The starting design was an 82-residue helical minibinder set against a Fur-family zinc uptake regulator from Alicyclobacillus.

Target sequence: MDHSTASILQALKEAGYKFTGKRRAVVDLFVEHRDRYFSAKEVYDHVSQIYPSVSFDTIYRTLGILVEQNVIEPMEFADDRARYRLQCAKGHHHHLVCLRCGASIPIEECPIERIRQQVPNFHIQDHRLEIYGYCDQCAEGRSEEEP

Starting binder sequence: NRRRRIRRFMRQLRDMLRRLRNGEPADDDDDADDDPPEIRENAVRSFFRDTLYDYGLQDSDLARELRRELREAVREMRRRQQ

A model of the two together, with the target as the first chain:
Amino acid sequence: MDHSTASILQALKEAGYKFTGKRRAVVDLFVEHRDRYFSAKEVYDHVSQIYPSVSFDTIYRTLGILVEQNVIEPMEFADDRARYRLQCAKGHHHHLVCLRCGASIPIEECPIERIRQQVPNFHIQDHRLEIYGYCDQCAEGRSEEEP
Amino acid sequence: NRRRRIRRFMRQLRDMLRRLRNGEPADDDDDADDDPPEIRENAVRSFFRDTLYDYGLQDSDLARELRRELREAVREMRRRQQ
């Protein structure tokens, strides 16, 4: 999806959702902070500075619509609270996977832009990135490889 | 103070449940027409879960009461949408 607010709002309109005022402010927040995760409360705190009458109901409904429409992606953090960020291009799943315990650790950086610059005559449509190794706890319990 | 914040949370949640149960417009009738019932239901559930977690009330008598109220509100909403 194009990363501009206007492009996002147009796609939402085509899906049957009206995004003005308070709801647009939510979209603007994510577009301005593409690689940051926000909790629902952090979104509320931001929007309430612009629209003091905004309710948590409005914030949660707006986040729900944006997730449904693949504008933002949710992630559960260790504190059992969902946080959200602007979704990368479709099909981007970037994780470190521990080979011993299976822990999946998301990678926030997306390297595809650097790769695109190296292959200007290739029209990249999608990619996946999984990196395999050992988390610190599992690595501490292993004998190191011989030189 | 903590008690005052919990009372504010309770008012907001019960207002959301009442509107959902009675088919009333969402709070403040924001920029949108009525959102799909699933969106409204999930918003209430998420607000409820996050707020109880913030106050450590997940296993309280209050939480059990609110879960019952939520189930009843959802049941009534679904009956009306049929």
């Amino acid at each position: 999806m194009d990363h501009s607010t206007a492009s996002i709002l147009q796609a939402l309109k085509e899906a049957g959702y009206k995004f003005t005022g308070k709801r647009r402010a939510v979209v603007d927040l994510f577009v301005e902070h593409r690689d940051r995760y926000f909790s629902a409360k952090e979104v509320y705190d931001h929007v309430s500075q612009i629209y003091p009458s905004v309710s948590f109901d409005t914030i949660y409904r707006t986040l729900g619509i944006l997730v449904e429409q693949n504008v933002i992606e949710p992630m559960e953090f260790a504190d059992d609270r969902a946080r959200y960020r602007l979704q990368c291009a479709k099909g981007h799943h970037h994780h470190l996977v521990c080979l011993r315990c299976g822990a999946s650790i998301p990678i926030e950086e997306c390297p595809i832009e650097r790769i695109r610059q190296q292959v200007p005559n290739f029209h990249i449509q999608d990619h996946r990135l999984e990196i395999y190794g050992y988390c610190d706890q599992c690595a501490e319990g292993r004998s190191e490889e011989e030189p | 103070n903590r008690r005052r914040r919990i009372r504010r949370f309770m008012r907001q949640l019960r207002d959301m449940l009442r509107r959902l149960r009675n088919g009333e417009p969402a709070d403040d009738d924001d920029d949108a027409d009525d959102d799909p019932p699933e969106i409204r239901e999930n918003a209430v559930r998420s607000f409820f879960r996050d707020t109880l977690y913030d106050y450590g009330l997940q296993d309280s008598d209050l939480a059990r009461e609110l879960r019952r109220e939520l189930r009843e509100a959802v049941r009534e909403m679904r009956r009306r949408q049929q």

The binder's second helix lay along the target helix carrying F56, Y60 and R61. Binder I39 rested on target R61 and I65, A43 on Y60 and R61, and F47 on F56 and Y60. Binder S46 and D50 also met Y60, the latter through a hydrogen bond. Farther along, binder Y53 leaned on target D79 and D80, and binder D54 formed a salt bridge with target R81.

From the first helix, binder M16 touched target D57. In the acidic loop between the helices, binder D31 hydrogen-bonded to target T20, D35 paired with target R23 and R61, and P36 sat against target Y17. All structures and binding effects here came from computation, not from measurement. Each mutant was compared with the parent, meaning the best design up to that point.

In the presence of A to L at position 26, D to L at position 31 and D to E at position 54, predicted binding appeared greatly diminished. In the loop, L26 rested on target D57, while L31, with no polar side chain, gave up the hydrogen bond to target T20 and lay against K18. On the second helix, E54 touched target K41 instead of pairing with R81. Polar contacts were lost at separate sites, so no single swap could be blamed.

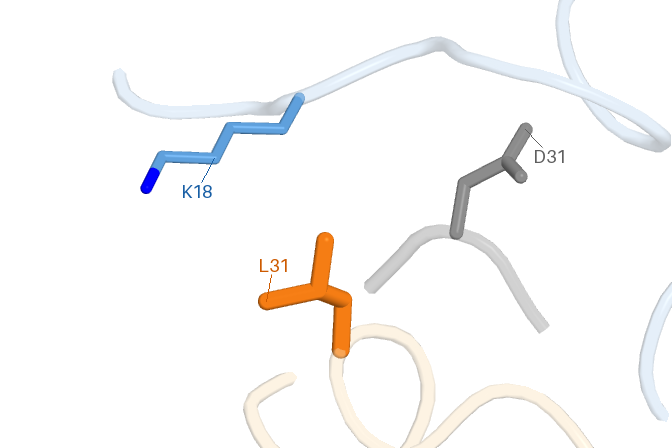
D to L at position 31 near target K18, with the old binder laid onto the new pose, the old side chain gray, the new one orange and target residues blue. Dashes in these pictures mark polar contacts in a single prediction; a bond that most other predictions lack is treated as absent in the text.

Against the parent, M to H at position 16 with D to T at position 27 likely lost heavily on predicted binding. H16 still met target D57, while T27 lost the loop aspartate's faint contact with target S55 and D57. Binder D28 gained hydrogen bonds to target K22 and S55, and binder Y53 left target D80. These modest shifts did not explain so large a drop.

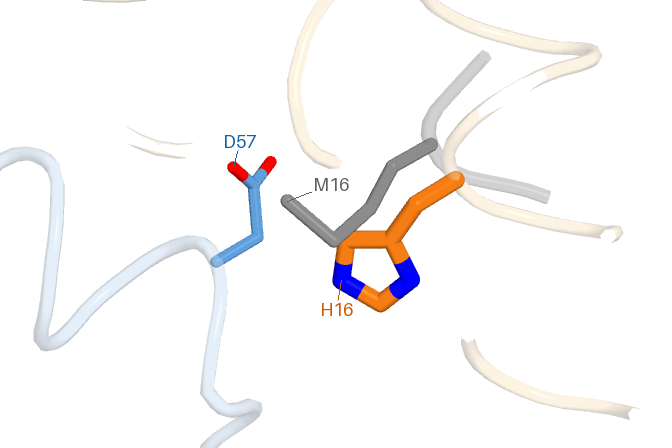
M to H at position 16, beside target D57.

From what the model said, M to L at position 16 with D to K at position 30 likely diminished binding. L16 kept the contact with target D57, and binder D28 gained the same hydrogen bonds. D30 had grazed target R23 and T58, whereas K30 found no lasting partner. Turning a negative charge positive near an arginine may have been costly, though the leucine could also have contributed.

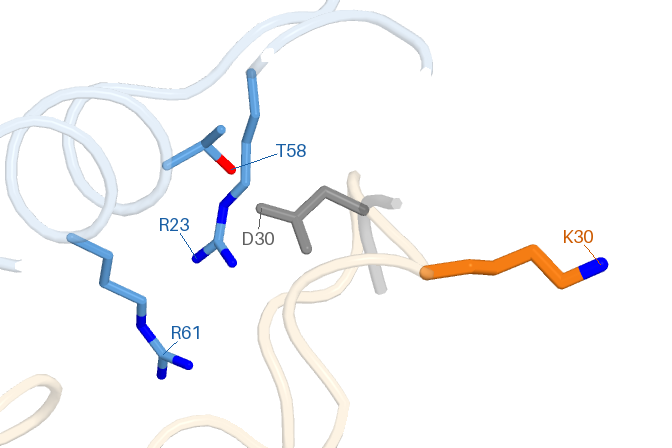
D to K at position 30, with target R23, T58 and R61.

The mutant with D to V at position 28 and D to E at position 35 gave a predicted affinity loss. V28 dropped a light contact with target K22 and S55. The longer E35 kept the salt bridges to target R23 and R61 and also lay against R61 and I65. The contacts looked richer, so they did not account for the loss.

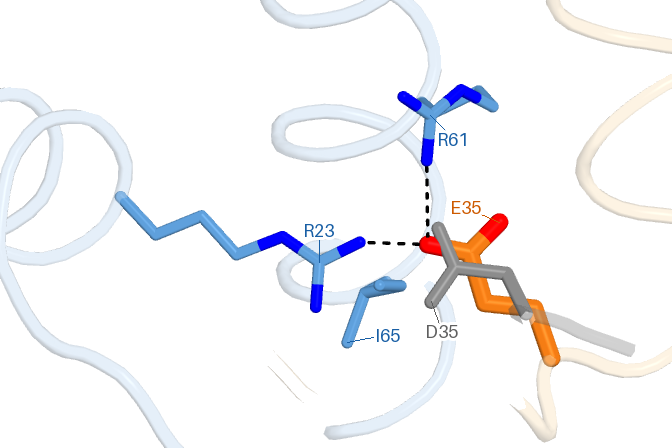
D to E at position 35, with target R23, R61 and I65.

Applied to the parent, D to P at position 35, F to Y at position 47 and D to F at position 54 strongly disfavored predicted binding. The mutant could not be placed reliably on the target, leaving only the old contacts to reason from. The swaps removed the carboxylates that had paired with target R23, R61 and R81, and added a hydroxyl to the ring that had rested on target F56 and Y60. Any of these might have mattered.

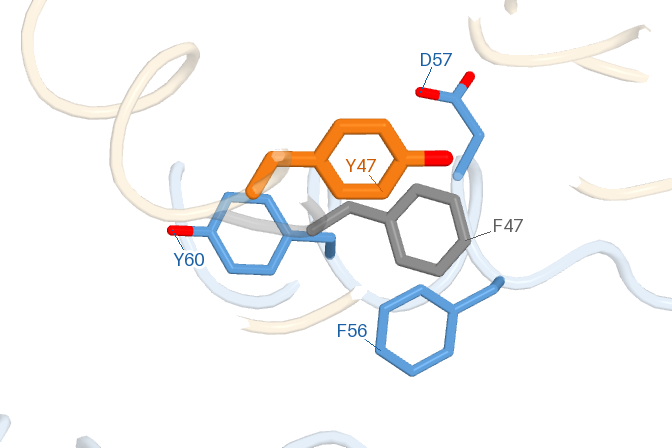
F to Y at position 47, with target F56, D57 and Y60.

Here is what A to Q at position 32 and A to Y at position 43 did to this binder: they sharply lowered its predicted affinity. Again, no trustworthy arrangement emerged. A32 had only brushed target R23 from the loop, but A43 had sat directly against target Y60 and R61. A plausible inference was that a tyrosine ring could not fit where a methyl group had, although the swap was not tested alone.

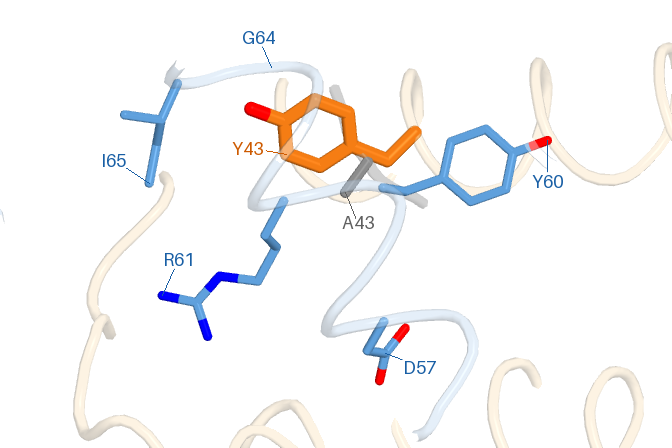
A to Y at position 43, with target D57, Y60, R61 and I65.

In the presence of A to P at position 26 and Y to R at position 53, predicted binding appeared enhanced. P26 settled against target D57 and R61, which alanine had only skimmed. R53 hydrogen-bonded to the backbone of target D80, where tyrosine had simply leaned. Binder D28 also engaged target K22, V54 and S55. Proline may have steadied the loop, and arginine may have suited the acidic D79 and D80, but their shares could not be separated. This mutant became the parent.

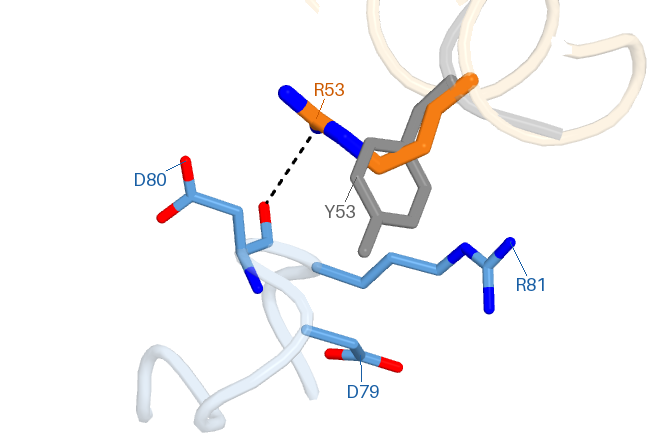
Y to R at position 53, with target D79, D80 and R81.

Against the parent, R to E at position 8, R to A at position 40 and R to E at position 71 likely won on predicted binding. Positions 8 and 71, on the first and third helices, had no persistent target contact before or after. R40 had lain against target R61, which A40 hardly reached, and binder I39 lost contact with target G64. Charge offered a possible explanation, since a more negative binder should suit a site rich in lysine and arginine. All three swaps were carried forward in the new parent.

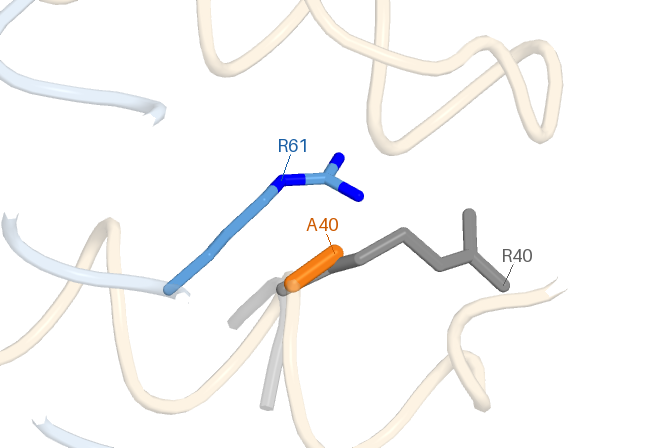
R to A at position 40, beside target R61.

From what the model said, P to D at position 25 with D to Q at position 54 likely had little effect on binding. D25, like the proline, stayed at the fringe of target R61. The neutral Q54 lost the salt bridge to target R81, and binder D28 lost several contacts, while binder R19 and P26 gained contact with target D57 and T58, respectively. The R81 bridge therefore looked dispensable, unless these gains masked its loss. The parent was kept.

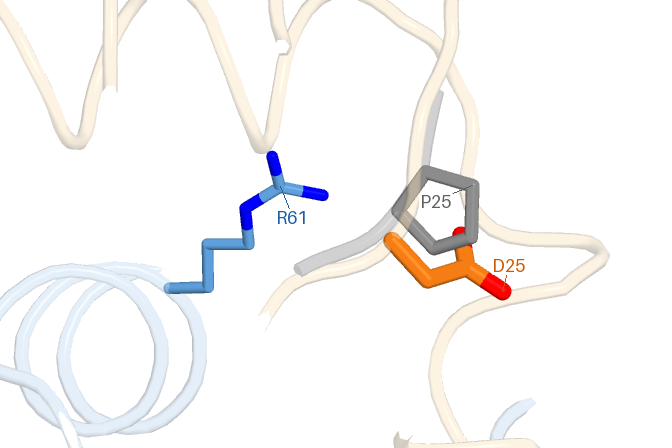
P to D at position 25, beside target R61.

The mutant with M to K at position 16 and D to T at position 29 gave a predicted affinity loss. K16 only grazed target F56 and D57, despite its charge complementing the aspartate. T29 kept touching target T58 but could not preserve D29's salt bridge to target R23. Binder R19 also lost its bridge to target D57, and binder E24 its backbone hydrogen bond to target R61. Weaker charge pairing was a reasonable suspect.

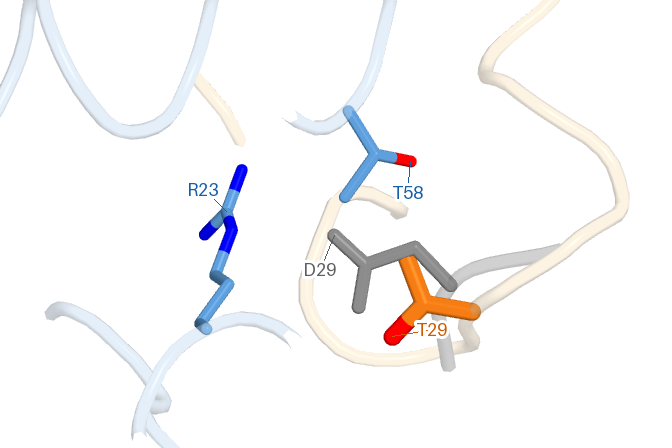
D to T at position 29, with target R23 and T58.

Applied to the parent, Q to L at position 12, P to S at position 36 and R to N at position 53 were about neutral for predicted binding. L12 brought a nonpolar side chain from the first helix onto target F56, while S36 let go of target Y17. N53 kept the hydrogen bond to the backbone of target D80 without putting a positive charge beside R81, so that bond did not require arginine. The swaps were not kept.

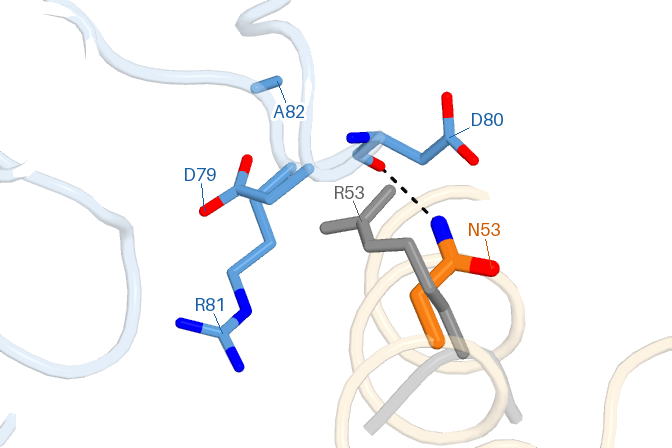
R to N at position 53, with target D79, D80, R81 and A82.

Here is what I to R at position 39 and R to W at position 53 did: they greatly lowered predicted affinity. The binder shifted, and neither new residue held on to the target. Binder D35 also lost target R23, and binder P36 lost target Y17. I39 had provided a nonpolar surface for target I65 and R61, so an arginine there may have been repelled by R61. The loss of the D80 hydrogen bond with W53 may also have contributed.

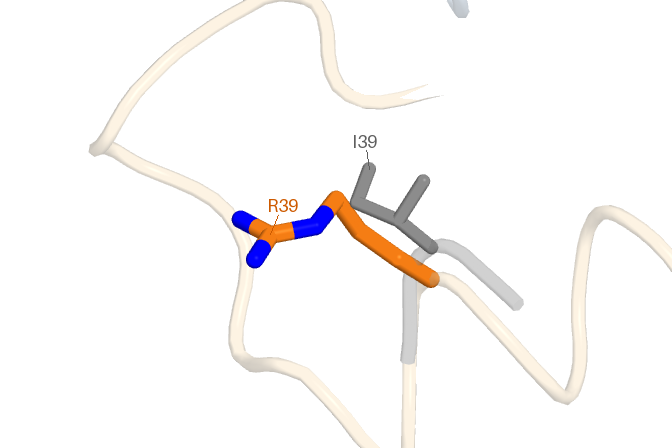
I to R at position 39, with the old binder laid onto the new pose and no target residue near enough to draw.

In the presence of A to D at position 32, P to N at position 36 and N to R at position 42, predicted binding appeared essentially unaffected. D32 and R42 had no regular target partner, and N36 traded target Y17 for a glancing contact with E68. Binder D30 gained a salt bridge to target K22 as binder D29 loosened from target R23 and T58, suggesting that the loop's aspartates could cover for one another. The parent stayed.

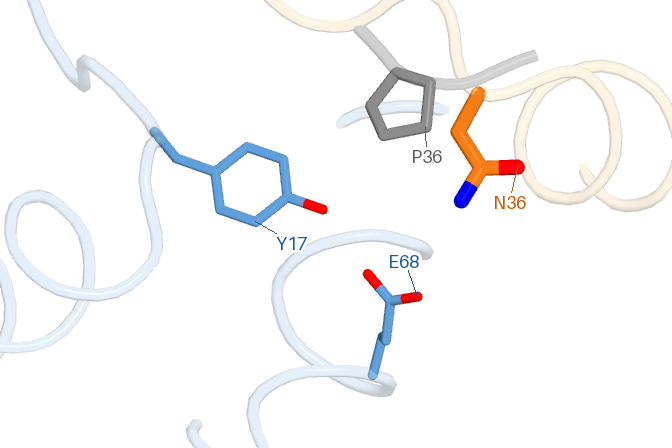
P to N at position 36, with target Y17 and E68.

Against the parent, D to Y at position 28 with A to N at position 32 likely tied on predicted binding. Y28 abandoned the aspartate's hydrogen bonds to target K22, S55 and T58, and binder D29 lost its bridge to target R23. However, binder D27 picked up K22 and T58, while N32 met target Y17 and hydrogen-bonded to the backbone of K18. The loop seemed to have compensated, and the parent remained.

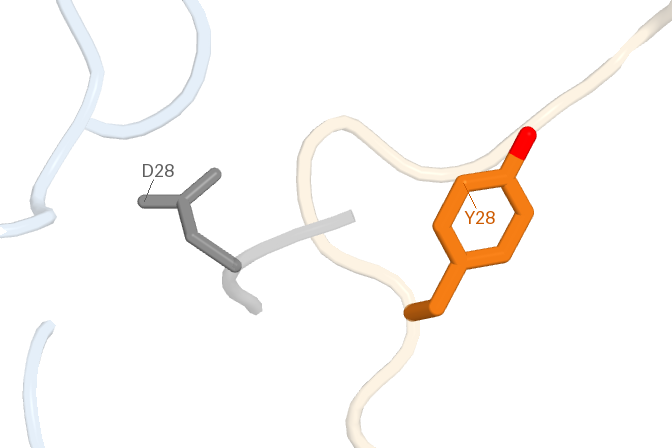
D to Y at position 28, with the old binder laid onto the new pose and no target residue near enough to draw.

From what the model said, D to Y at position 31 with S to M at position 46 likely left binding about the same. D31 had spread across target K18, F19, T20 and R23 and hydrogen-bonded to T20, whereas Y31 touched only K18. M46 rested on target Y60, as serine had. Either the T20 bonds were expendable or methionine's larger nonpolar surface offset their loss. Neither swap was retained.

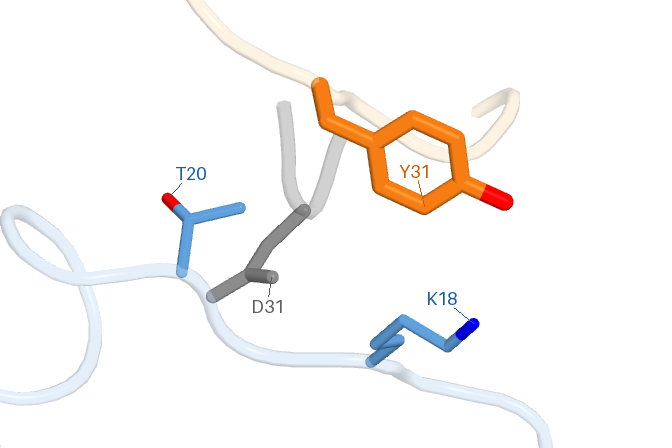
D to Y at position 31 near target K18 and T20, with the old binder laid onto the new pose.

The mutant with P to D at position 36 and A to I at position 40 gave roughly unchanged predicted affinity. D36 left target Y17 and sat near the like-charged E68, while I40 filled in against target R61 and binder I39 reached E68. Repulsion and added nonpolar contact may have cancelled, or both may have been minor. The parent was unchanged.

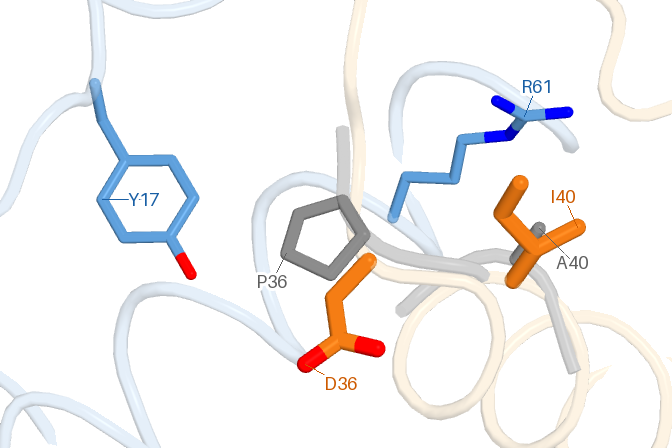
P to D at position 36 and A to I at position 40, with target Y17 and R61.

Applied to the parent, P to I at position 36 and A to W at position 40 were close to neutral for predicted binding. I36 preserved the contact with target Y17, and the broad W40 ring covered target R61 and I65. Binder I39 lost R61, and binder D35 lost its salt bridges, although binder D33 took over target R23. Position 40 apparently had room for bulk, but only by displacing other contacts, and the parent was retained.

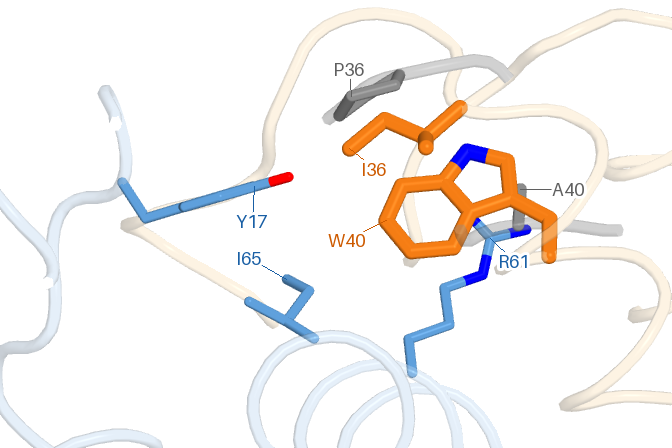
A to W at position 40 and P to I at position 36, with target Y17, R61 and I65.

Here is what R to N at position 19, I to H at position 39 and S to V at position 46 did: they lowered predicted affinity. N19 reduced the first helix's salt bridge with target D57 to a hydrogen bond, while V46 stayed on target Y60. H39 kept target I65 and hydrogen-bonded to Y17 and E68, but left R61, which binder D35 also lost. The new hydrogen bonds may not have repaid the lost charge pairs and nonpolar contact.

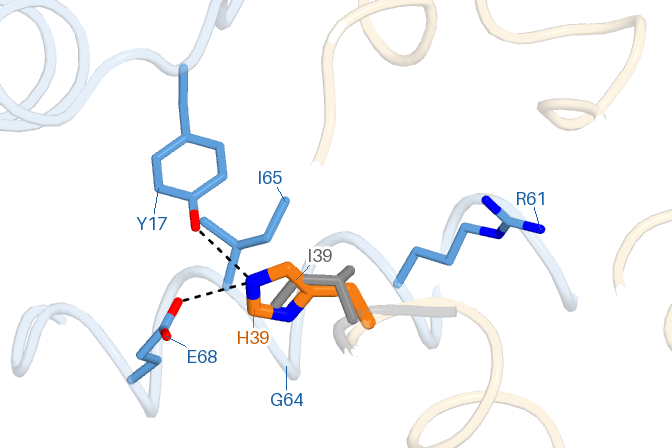
I to H at position 39, with target Y17, R61, I65 and E68.

The best design overall was thus the last parent, predicted to bind better than the start and with a confidently modelled interface. It carried R to E at positions 8 and 71, A to P at position 26, R to A at position 40 and Y to R at position 53.

Final binder sequence: NRRRRIREFMRQLRDMLRRLRNGEPPDDDDDADDDPPEIAENAVRSFFRDTLRDYGLQDSDLARELRRELEEAVREMRRRQQ

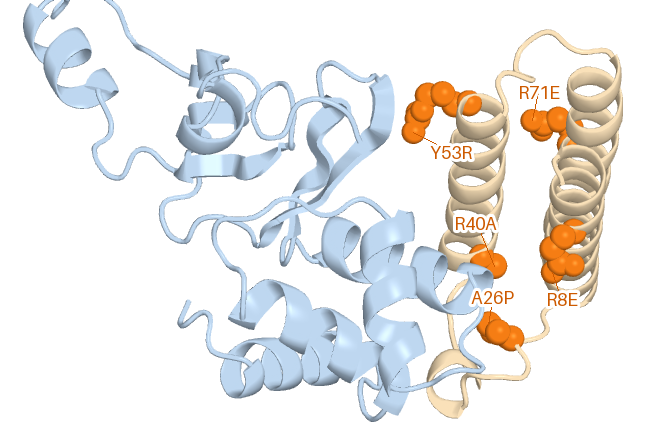
The whole final complex, with the target pale blue, the binder pale orange and side chains that differ from the start as orange spheres.

Because every mutant combined swaps, the lessons for individual positions remained inferences. The predictions favored a close, largely nonpolar fit to target F56, Y60, R61 and I65, with isoleucine at binder position 39, a small residue at 43 and phenylalanine at 47. Binder D50 hydrogen-bonded to Y60, and the best design met target D57 with binder M16, R19 and P26. At position 53, a hydrogen-bond donor to the target's D80 backbone, either arginine or asparagine, appeared suitable.

The predictions also favored a more negative binder, with an acidic loop facing target K22, R23 and R61, although which aspartate made each contact could vary. Binder positions 36 and 40 tolerated varied side chains. The changes to avoid, judging by the mutants predicted to lose, were bulk at 43, a polar or positive residue at 39, a positive charge at 30, replacement of M16, and removal of several of the binder's salt bridges at once.